The target is an HNH nuclease domain-containing protein from Bacillota: MFDYYHRKWKKKQKHILRLDKYKDRVAAMYGRTEEATTVHHIYPAEEYPEYAWCDWNLISVSQGSHNKLENRKTGELTVLGRQLMDITIPGRDWRNKA

The starting binder is an antibody Fv: VH: QVQLVQSGAEVKKPGASVKVSCKASGYTFTDYAYSWVRQAPGQGLEWMGVIGTAGNTYYAQKLQGRVTMTTDTSTSTAYMELRSLRSDDTAVYYCARGKGLTMDVWGQGTTVTVSS VL: DIQMTQSPSSLSASVGDRVTITCRASEDIYTALSWYQQKPGKAPKLLIYAADRLQTGVPSRFSGSGSGTDFTLTISSLQPEDFATYYCQQHAYGTTFGQGTKLEIK

Computed backbone of the complex, before any changes:
């Protein structure tokens, strides 16, 4: 049964997509312009439940980028997903870095 | 056994620098981030900064420009250097490890006294 | 900057009492909150992470609750060894410790 906690996540996803102007921020790192349709946890929510809702841990992606960052079958980070996690400093507001 | 062992107490004059070491044992050093937290006498905990698994750093704004955090993976040691010391830098300095900013193992603390 | 305000600043209680310590964030930090115990002359010890998850090795009389801005640490039956200062820590936006709550045993 879904509770209001699931509704909170949908609201949070919209917030992050708006912050990212509905653009795939991972594709942008490689010079590509793609529309974002979902939000990826940089530090996986299962291992890092304390970061699951933090803006710095959430990044807007297309389904294509999401598939490159996370193994759909296992839920584990790919090499690229781990690389993104390794360069992301917990608590640092990377969106507003000048 | 998992532990962090810090270097010994330091007495410094204003304007000097201090470098505290934090040696890890009993686990894979590079799997964790290392935070530094200080506590002035009779006061609460103050976070100073963190060095992540990729060697990237994030410092408390108050200390930006005066602090440097490094690691040496060959010796499993984290370091914190605080420069241009003032009397209000007198504190116990702790290192701590975590998978991020949640600190599950702490060093014993290093007392740094800054006095003229 | 996120302010973390703990209440009370200090309290005295008897062995066996149920004790509640609160922590309030100035902004929504979701569940990005940890609780630490510090005994005199010792390093802090992690008790609770992600607001309500008990760290390995911590007695089950400790529990955490809350999300958003209001968080609670509860000791269900106070023991003599629980004399300490308790700190909350947020890590949603940088990191900030609360000012601490000193717990004295009567």
């Amino acid at each position: 049964m879904f509770d209001y906690y699931h509704r909170k996540w949908k609201k949070k996803q919209k917030h992050i997509l708006r912050l990212d102007k509905y653009k795939d921020r991972v594709a942008a790192m490689y010079g590509r312009t793609e529309e974002a349709t979902t939000v990826h946890h940089i530090y996986p929510a299962e291992e890092y439940p304390e970061y699951a809702w933090c803006d710095w841990n959430l990044i807007s992606v297309s389904q294509g980028s999401h598939n490159k960052l996370e193994n759909r079958k296992t839920g584990e980070l790919t090499v690229l997903g781990r690389q993104l996690m390794d360069i992301t400093i917990p608590g640092r507001d990377w969106r507003n870095k000048a | 056994q998992v532990q962090l062992v810090q270097s010994g107490a330091e007495v410094k004059k204003p304007g000097a620098s201090v470098k505290v070491s934090c040696k890890a044992s009993g686990y894979t050093f590079t799997d964790y981030a290392y935070s530094w937290v200080r506590q002035a006498p009779g006061q609460g905990l103050e976070w100073m900064g963190v060095i992540g698994t990729a060697g990237n750093t994030y410092y408390a704004q108050k200390l930006q420009g005066r602090v440097t955090m490094t690691t040496d993976t060959s010796t499993s040691t984290a370091y914190m250097e605080l420069r241009s010391l003032r009397s209000d830098d007198t504190a116990v300095y702790y290192c701590a490890r975590g998978k991020g900013l949640t600190m599950d193992v702490w060093g014993q603390g290093t007392t740094v006294t800054v006095s003229s | 900057d996120i302010q973390m305000t703990q209440s009370p600043s200090s309290l005295s209680a008897s062995v066996g009492d149920r004790v509640t310590i609160t922590c309030r964030a100035s902004e929504d930090i979701y569940t990005a909150l940890s609780w630490y115990q510090q005994k005199p002359g010792k390093a802090p010890k992690l008790l609770i992470y992600a607001a309500d998850r008990l760290q390995t090795g911590v007695p089950s009389r400790f529990s955490g609750s809350g999300s958003g801005t209001d968080f609670t640490l509860t000791i269900s039956s106070l023991q003599p060894e629980d004399f300490a200062t308790y700190y909350c820590q947020q890590h949603a936006y940088g990191t900030t410790f609360g000012q601490g709550t000193k717990l004295e045993i009567k």

Binder residues are marked HC (heavy chain) or LC (light chain) and numbered sequentially along each chain shown. All structures and binding effects described here are computed predictions, not measurements.

The site comprises two main stretches of the target. One, from Tyr43 to Trp56, is rich in acidic and aromatic residues and initially meets the LC loops and HC CDR3. The other, from Met85 to Arg92, offers the nonpolar Ile89 and Pro90 and several backbone groups, mostly to HC CDR2 and the two CDR3 loops.

The first mutant, LC histidine 91 to proline with LC tyrosine 93 to glutamine, appears to boost predicted binding. LC His91 lies against target Glu50 and Tyr51, whereas proline keeps only Tyr51. LC position 93 remains marginal to the interface, and LC Tyr30 loses a hydrogen bond to target Lys12. These contacts do not explain the gain, although proline may usefully stiffen the loop. Both replacements enter the working design.

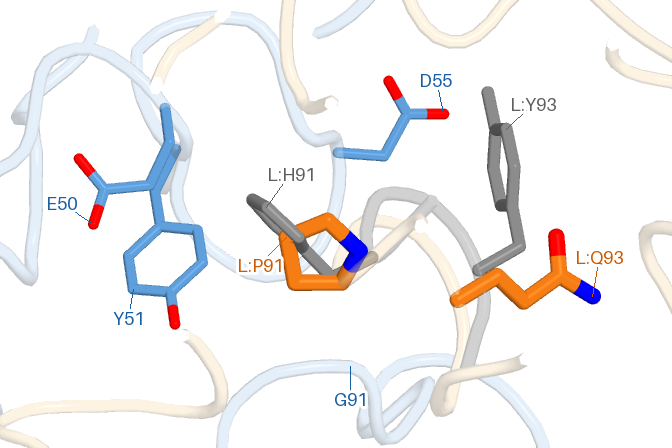
LC histidine 91 to proline and tyrosine 93 to glutamine, with old side chains gray, new ones orange, and target Glu50, Tyr51, Asp55 and Gly91 blue. Each close-up shows one of several predicted models, with close polar atoms joined by dashes; the discussion ignores those that don't recur across predictions.

With HC threonine 102 to aspartate and LC arginine 53 to tyrosine, modelled affinity sinks far below that of the working design. HC Thr102 grazes target Glu50 and Tyr51, and LC Arg53 rests on target Pro49; the mutant cannot be placed reliably. Both replacements make the binder more negative, which may be unwelcome beside this acidic stretch.

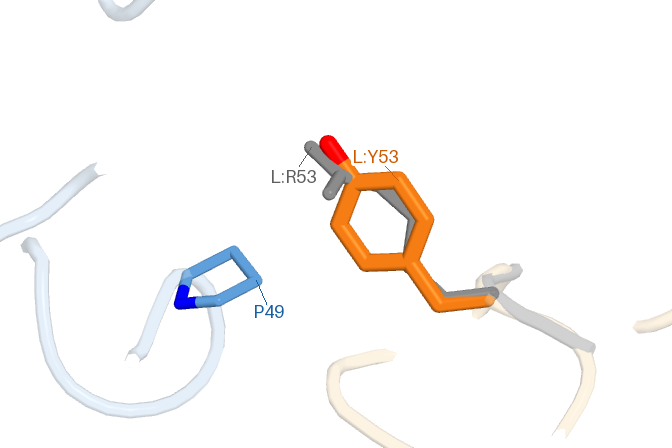
LC arginine 53 to tyrosine near target Pro49, overlaid on the earlier design's pose.

Prediction places LC tyrosine 30 to phenylalanine with LC threonine 31 to tyrosine far below the working design. LC Tyr30 contacts target Lys8, Lys12 and Trp53, while LC Thr31 skims target Pro49 and Trp53. No dependable complex emerges, so this pair cannot distinguish the lost hydroxyl at one position from the added bulk at the other.

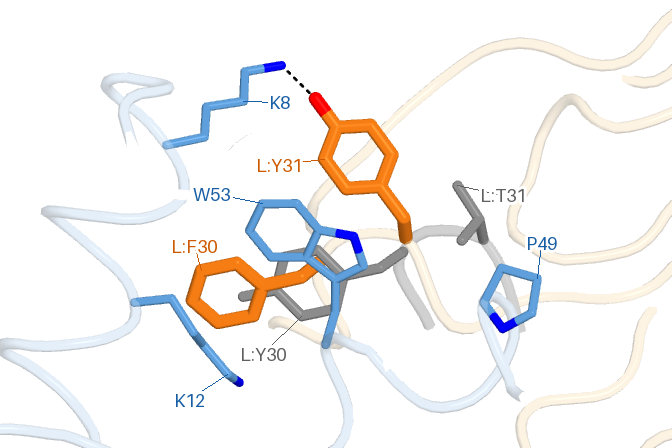
LC tyrosine 30 to phenylalanine and threonine 31 to tyrosine, with target Lys8, Lys12, Pro49 and Trp53.

For HC glycine 100 to tyrosine, the predicted effect on binding is neutral. Glycine scarcely reaches target Tyr51 and Pro90, whereas the new ring lies against target Tyr43 and Pro90. However, HC Asn56 loses its hydrogen bond to the target Ile87 backbone, possibly cancelling the benefit. Glycine is retained.

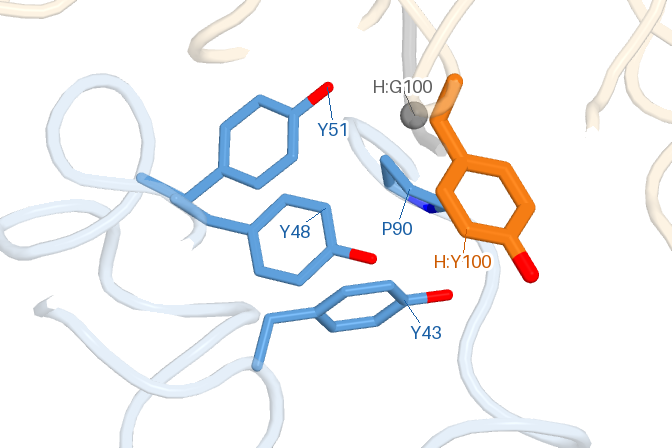
HC glycine 100 to tyrosine, with target Tyr43, Tyr48, Tyr51 and Pro90.

If HC threonine 53 to tyrosine and LC alanine 32 to lysine are applied, binding is expected to fall sharply. HC Thr53 hydrogen-bonds to target Asp86, and LC Ala32 lightly touches target Glu50 and Cys54. The mutant's geometry is uncertain, but either larger side chain could crowd the interface, even though lysine's charge would complement the glutamate.

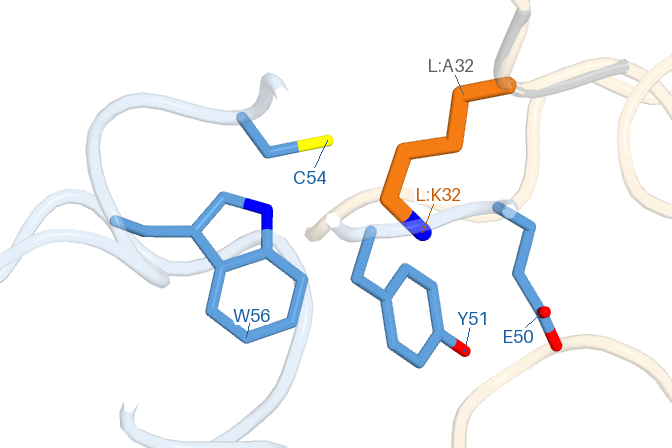
LC alanine 32 to lysine on the earlier design's pose, with target Glu50, Tyr51, Cys54 and Trp56.

Predicted binding after LC threonine 95 to serine is better than that of the working design. Neither residue contacts the target consistently, so removing the methyl group probably acts through loop shape. LC Pro91 gains a backbone hydrogen bond to target Tyr51, the LC Ala92 backbone pairs with that of target Gly91, and LC Ala32 settles against target Glu50. These gains seem to outweigh lost packing of LC Tyr30 with target Lys8 and Lys12, and of LC Tyr49 with target Pro49. The serine is carried forward.

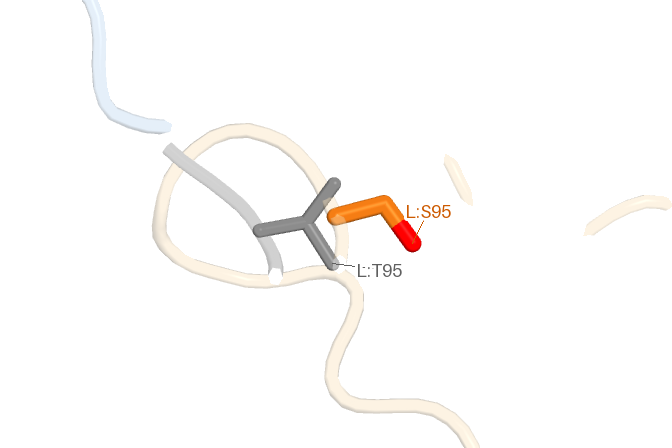
LC threonine 95 to serine, with no target residue close enough to be drawn.

HC threonine 57 to valine with LC alanine 32 to lysine appears to compromise predicted binding severely. The HC Thr57 backbone hydrogen-bonds to target Arg92, and LC Ala32 now abuts target Glu50; the mutant has no reliable placement. Valine resembles threonine in shape and could keep a backbone bond, so suspicion falls on the recurring lysine, although its effect is not isolated.

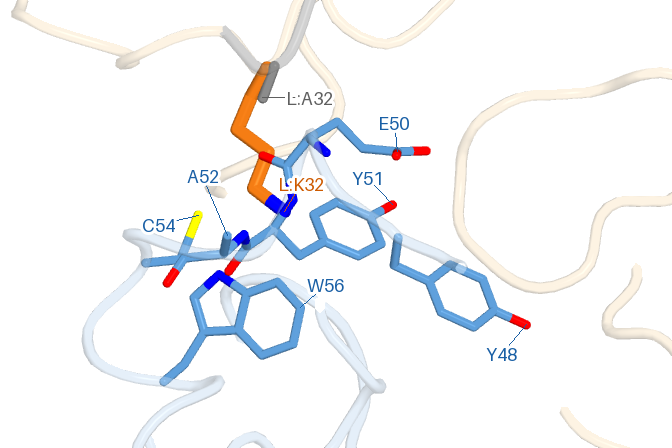
LC alanine 32 to lysine on the earlier design's pose, with target Tyr48, Glu50, Tyr51, Ala52, Cys54 and Trp56.

With LC glutamine 93 to histidine and LC glycine 94 to methionine, computed affinity drops below that of the working design. Unlike the peripheral glutamine, histidine meets target Ile89 and takes over the glycine's backbone hydrogen bond to target Pro90, while methionine finds no steady partner. Contacts of HC Thr53, HC Ala54 and LC Ala32 with target Asp86, Ile87 and Glu50, respectively, disappear, suggesting that the local rearrangement disturbs the wider fit.

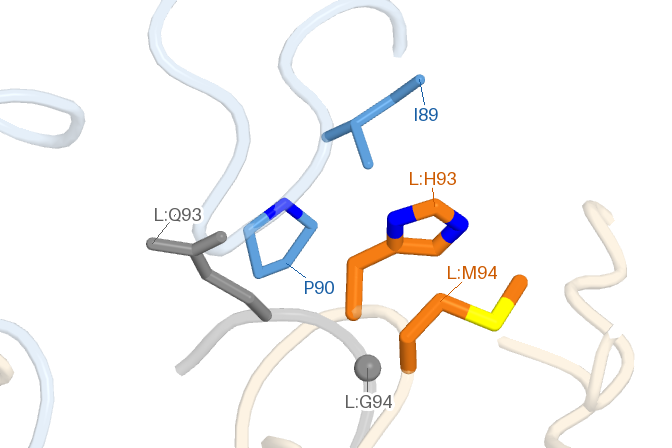
LC glutamine 93 to histidine and glycine 94 to methionine near target Ile89 and Pro90, with the old binder overlaid on the new pose.

Modelling puts LC tyrosine 30 to histidine with LC glycine 94 to serine far below the working design. Histidine keeps the contact with target Trp53 but not the hydrogen bond to Lys12. Serine lacks the glycine's bond to target Pro90, and the backbone bonds of LC Pro91 and Ala92 to target Tyr51 and Gly91 also vanish. The loop may need a conformation that glycine adopts most easily.

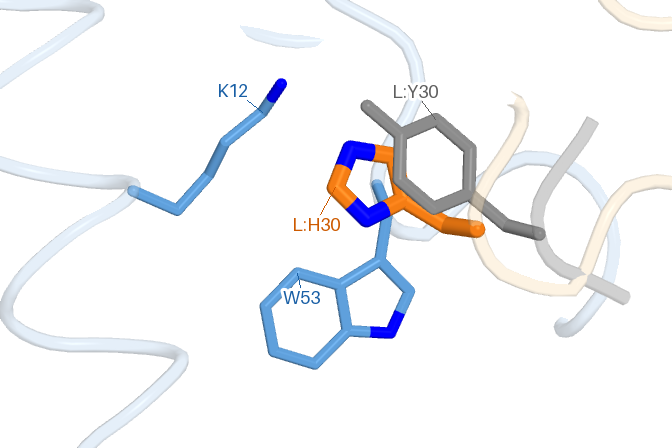
LC tyrosine 30 to histidine, with target Lys12 and Trp53.

For LC tyrosine 30 to phenylalanine alone, the prediction is strongly unfavorable. Tyrosine leans on target Trp53 and hydrogen-bonds to target Lys12. Phenylalanine lacks only the hydroxyl, which suggests that polarity matters here, but there is no trustworthy complex to show why.

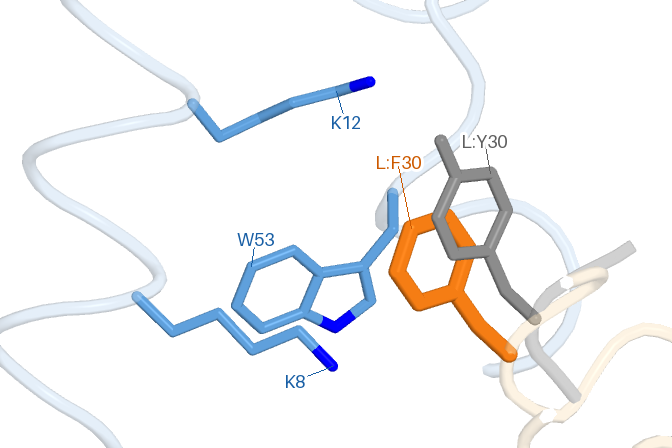
LC tyrosine 30 to phenylalanine, with target Lys8, Lys12 and Trp53.

If LC tyrosine 30 to aspartate is applied, binding is expected to stay about level. Aspartate keeps the contact with target Trp53 without bonding to Lys12, so neither that bond nor an aromatic ring seems essential. A negative charge near the target's lysines may compensate. The working design keeps tyrosine.

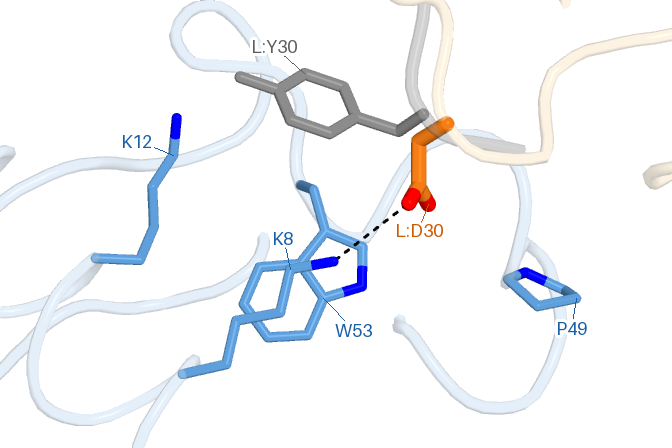
LC tyrosine 30 to aspartate, with target Lys8, Lys12, Pro49 and Trp53.

Computed binding after HC threonine 53 to asparagine and LC alanine 92 to asparagine is far worse than that of the working design. HC Asn53 fails to keep the hydrogen bond to target Asp86. LC Asn92 reaches target Cys54 and bonds to the Asp55 backbone, but gives up alanine's backbone bonds to Trp56 and Gly91. LC Pro91 also trades its bond to target Tyr51 for simple packing, suggesting a displaced loop.

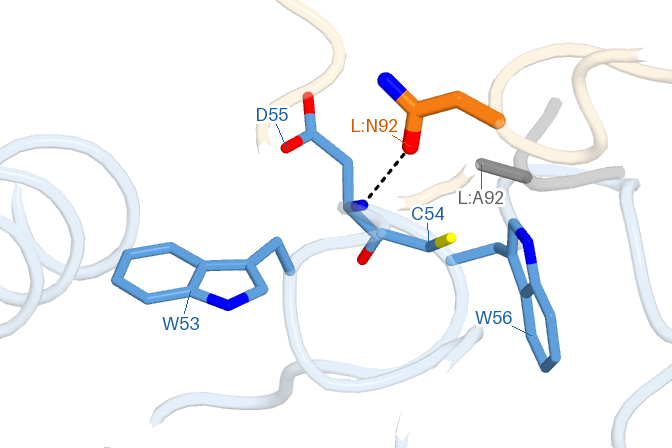
LC alanine 92 to asparagine near target Trp53, Cys54, Asp55 and Trp56, with the old binder overlaid on the new pose.

HC tyrosine 58 to phenylalanine with LC proline 91 to threonine appears to weaken predicted binding greatly. Either HC ring contacts target Ile89, Gly91 and Arg92. Threonine, however, loses proline's backbone bond to target Tyr51, and LC Ala92 and Gly94 lose theirs to target Gly91 and Pro90. This points to the loss of proline's constraint, without proving it responsible.

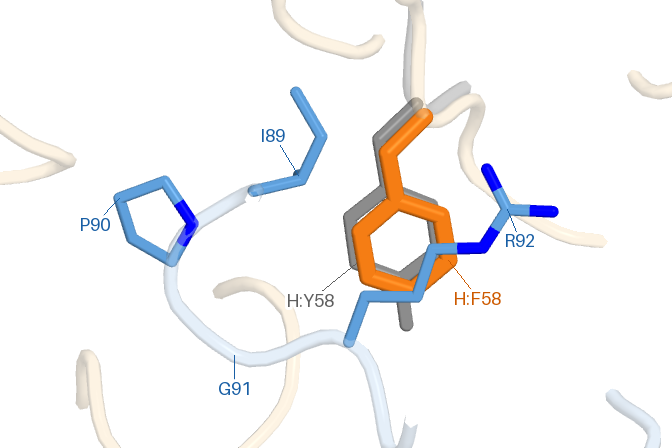
HC tyrosine 58 to phenylalanine, with target Ile89, Pro90, Gly91 and Arg92.

With HC alanine 33 to phenylalanine and LC aspartate 52 to serine, modelled affinity rises above that of the working design. Alanine has no steady contact, whereas phenylalanine covers target Asp86, Thr88 and Ile89. HC Val50 gains contact with target Ile89, and LC Tyr30 with target Glu50, although HC Thr53 and Ala54 lose their hold on target Asp86 and Ile87. The ring plausibly fills vacant space. LC position 52 has no consistent partner before or after, but shedding its charge could help near an acidic surface. Both replacements are carried forward.

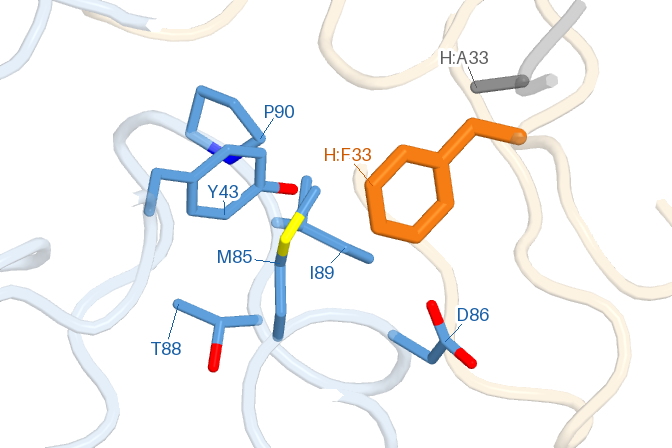
HC alanine 33 to phenylalanine, with target Tyr43, Met85, Asp86, Thr88, Ile89 and Pro90.

Prediction places HC phenylalanine 33 to leucine with LC threonine 31 to serine about level with the working design. Leucine gives up the ring's packing and only brushes target Tyr43 and Pro90, while serine, like threonine, skims target Pro49 and Glu50. LC Tyr30 and Ala92 also lose packing with target Glu50 and Tyr51. The contacts do not explain this tolerance, which cautions against crediting the preceding gain to the ring alone. Neither replacement is kept.

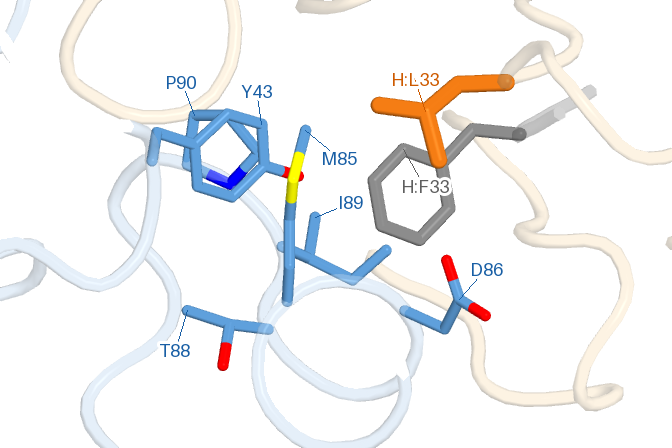
HC phenylalanine 33 to leucine, with target Tyr43, Asp86, Thr88, Ile89 and Pro90.

For HC phenylalanine 33 to valine with LC alanine 32 to valine, the prediction is strongly unfavorable. The original residues lie against target Asp86, Thr88 and Ile89 and against target Glu50, respectively, and the mutant's contacts cannot be assigned with confidence. Because HC position 33 accommodates both alanine and leucine, crowding at LC position 32 is the likelier cause, though the two are not separated.

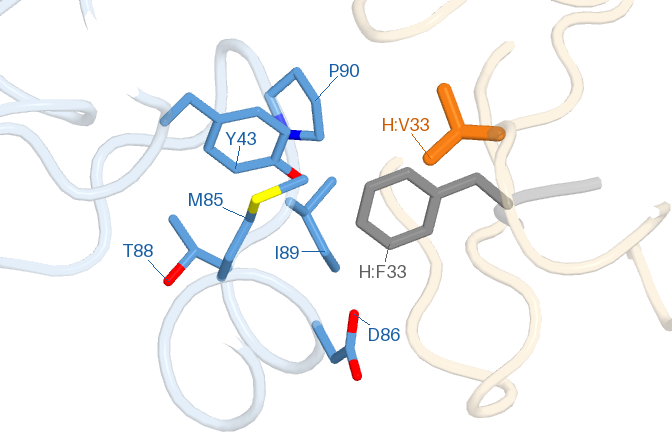
HC phenylalanine 33 to valine, with target Tyr43, Asp86, Thr88, Ile89 and Pro90.

The best design overall combines HC Phe33 with LC Ser52, Pro91, Gln93 and Ser95, and is predicted to bind far better than the starting Fv: VH: QVQLVQSGAEVKKPGASVKVSCKASGYTFTDYFYSWVRQAPGQGLEWMGVIGTAGNTYYAQKLQGRVTMTTDTSTSTAYMELRSLRSDDTAVYYCARGKGLTMDVWGQGTTVTVSS VL: DIQMTQSPSSLSASVGDRVTITCRASEDIYTALSWYQQKPGKAPKLLIYAASRLQTGVPSRFSGSGSGTDFTLTISSLQPEDFATYYCQQPAQGSTFGQGTKLEIK

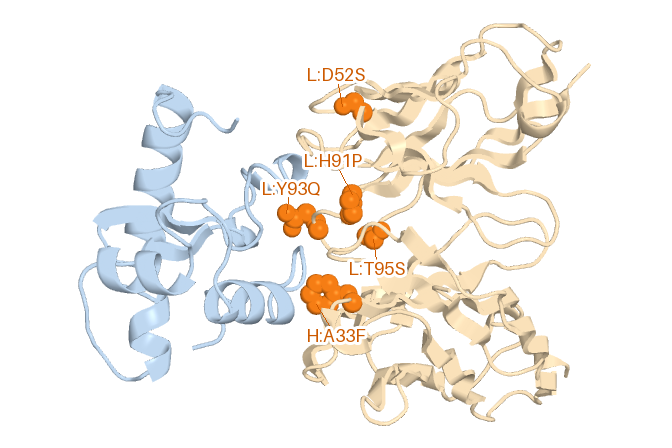
The final complex, with the target pale blue, the binder pale orange and side chains that differ from the start as orange spheres.

The predictions favor a binder whose LC CDR3 engages the target through its backbone: LC Pro91 with target Tyr51, LC Ala92 with target Trp56 and Gly91, and LC Gly94 with target Pro90. Proline and small side chains seem to preserve this shape, helped by LC Ser95, the only replacement to improve predicted binding on its own. Nearby, they favor a small LC Ala32 against target Glu50, and tyrosine or aspartate at LC position 30 beside target Trp53.

In the favored complex, HC Phe33, Val50 and Tyr58 supply nonpolar surface around target Ile89, with leucine apparently acceptable at HC position 33. HC Asn56 and Thr57 hydrogen-bond to target Ile87 and Arg92, HC Leu101 bridges target Tyr51 and Pro90, and the basic HC Lys99 and LC Arg53 rest on the acidic stretch.

The predictions argue directly against phenylalanine at LC position 30. From paired replacements only, they also discourage enlarging LC positions 32, 92 or 94, exchanging LC Pro91 for threonine, and making the binder more negative near target Glu50. Added side-chain contact is not enough when it costs the backbone hydrogen bonds of LC CDR3.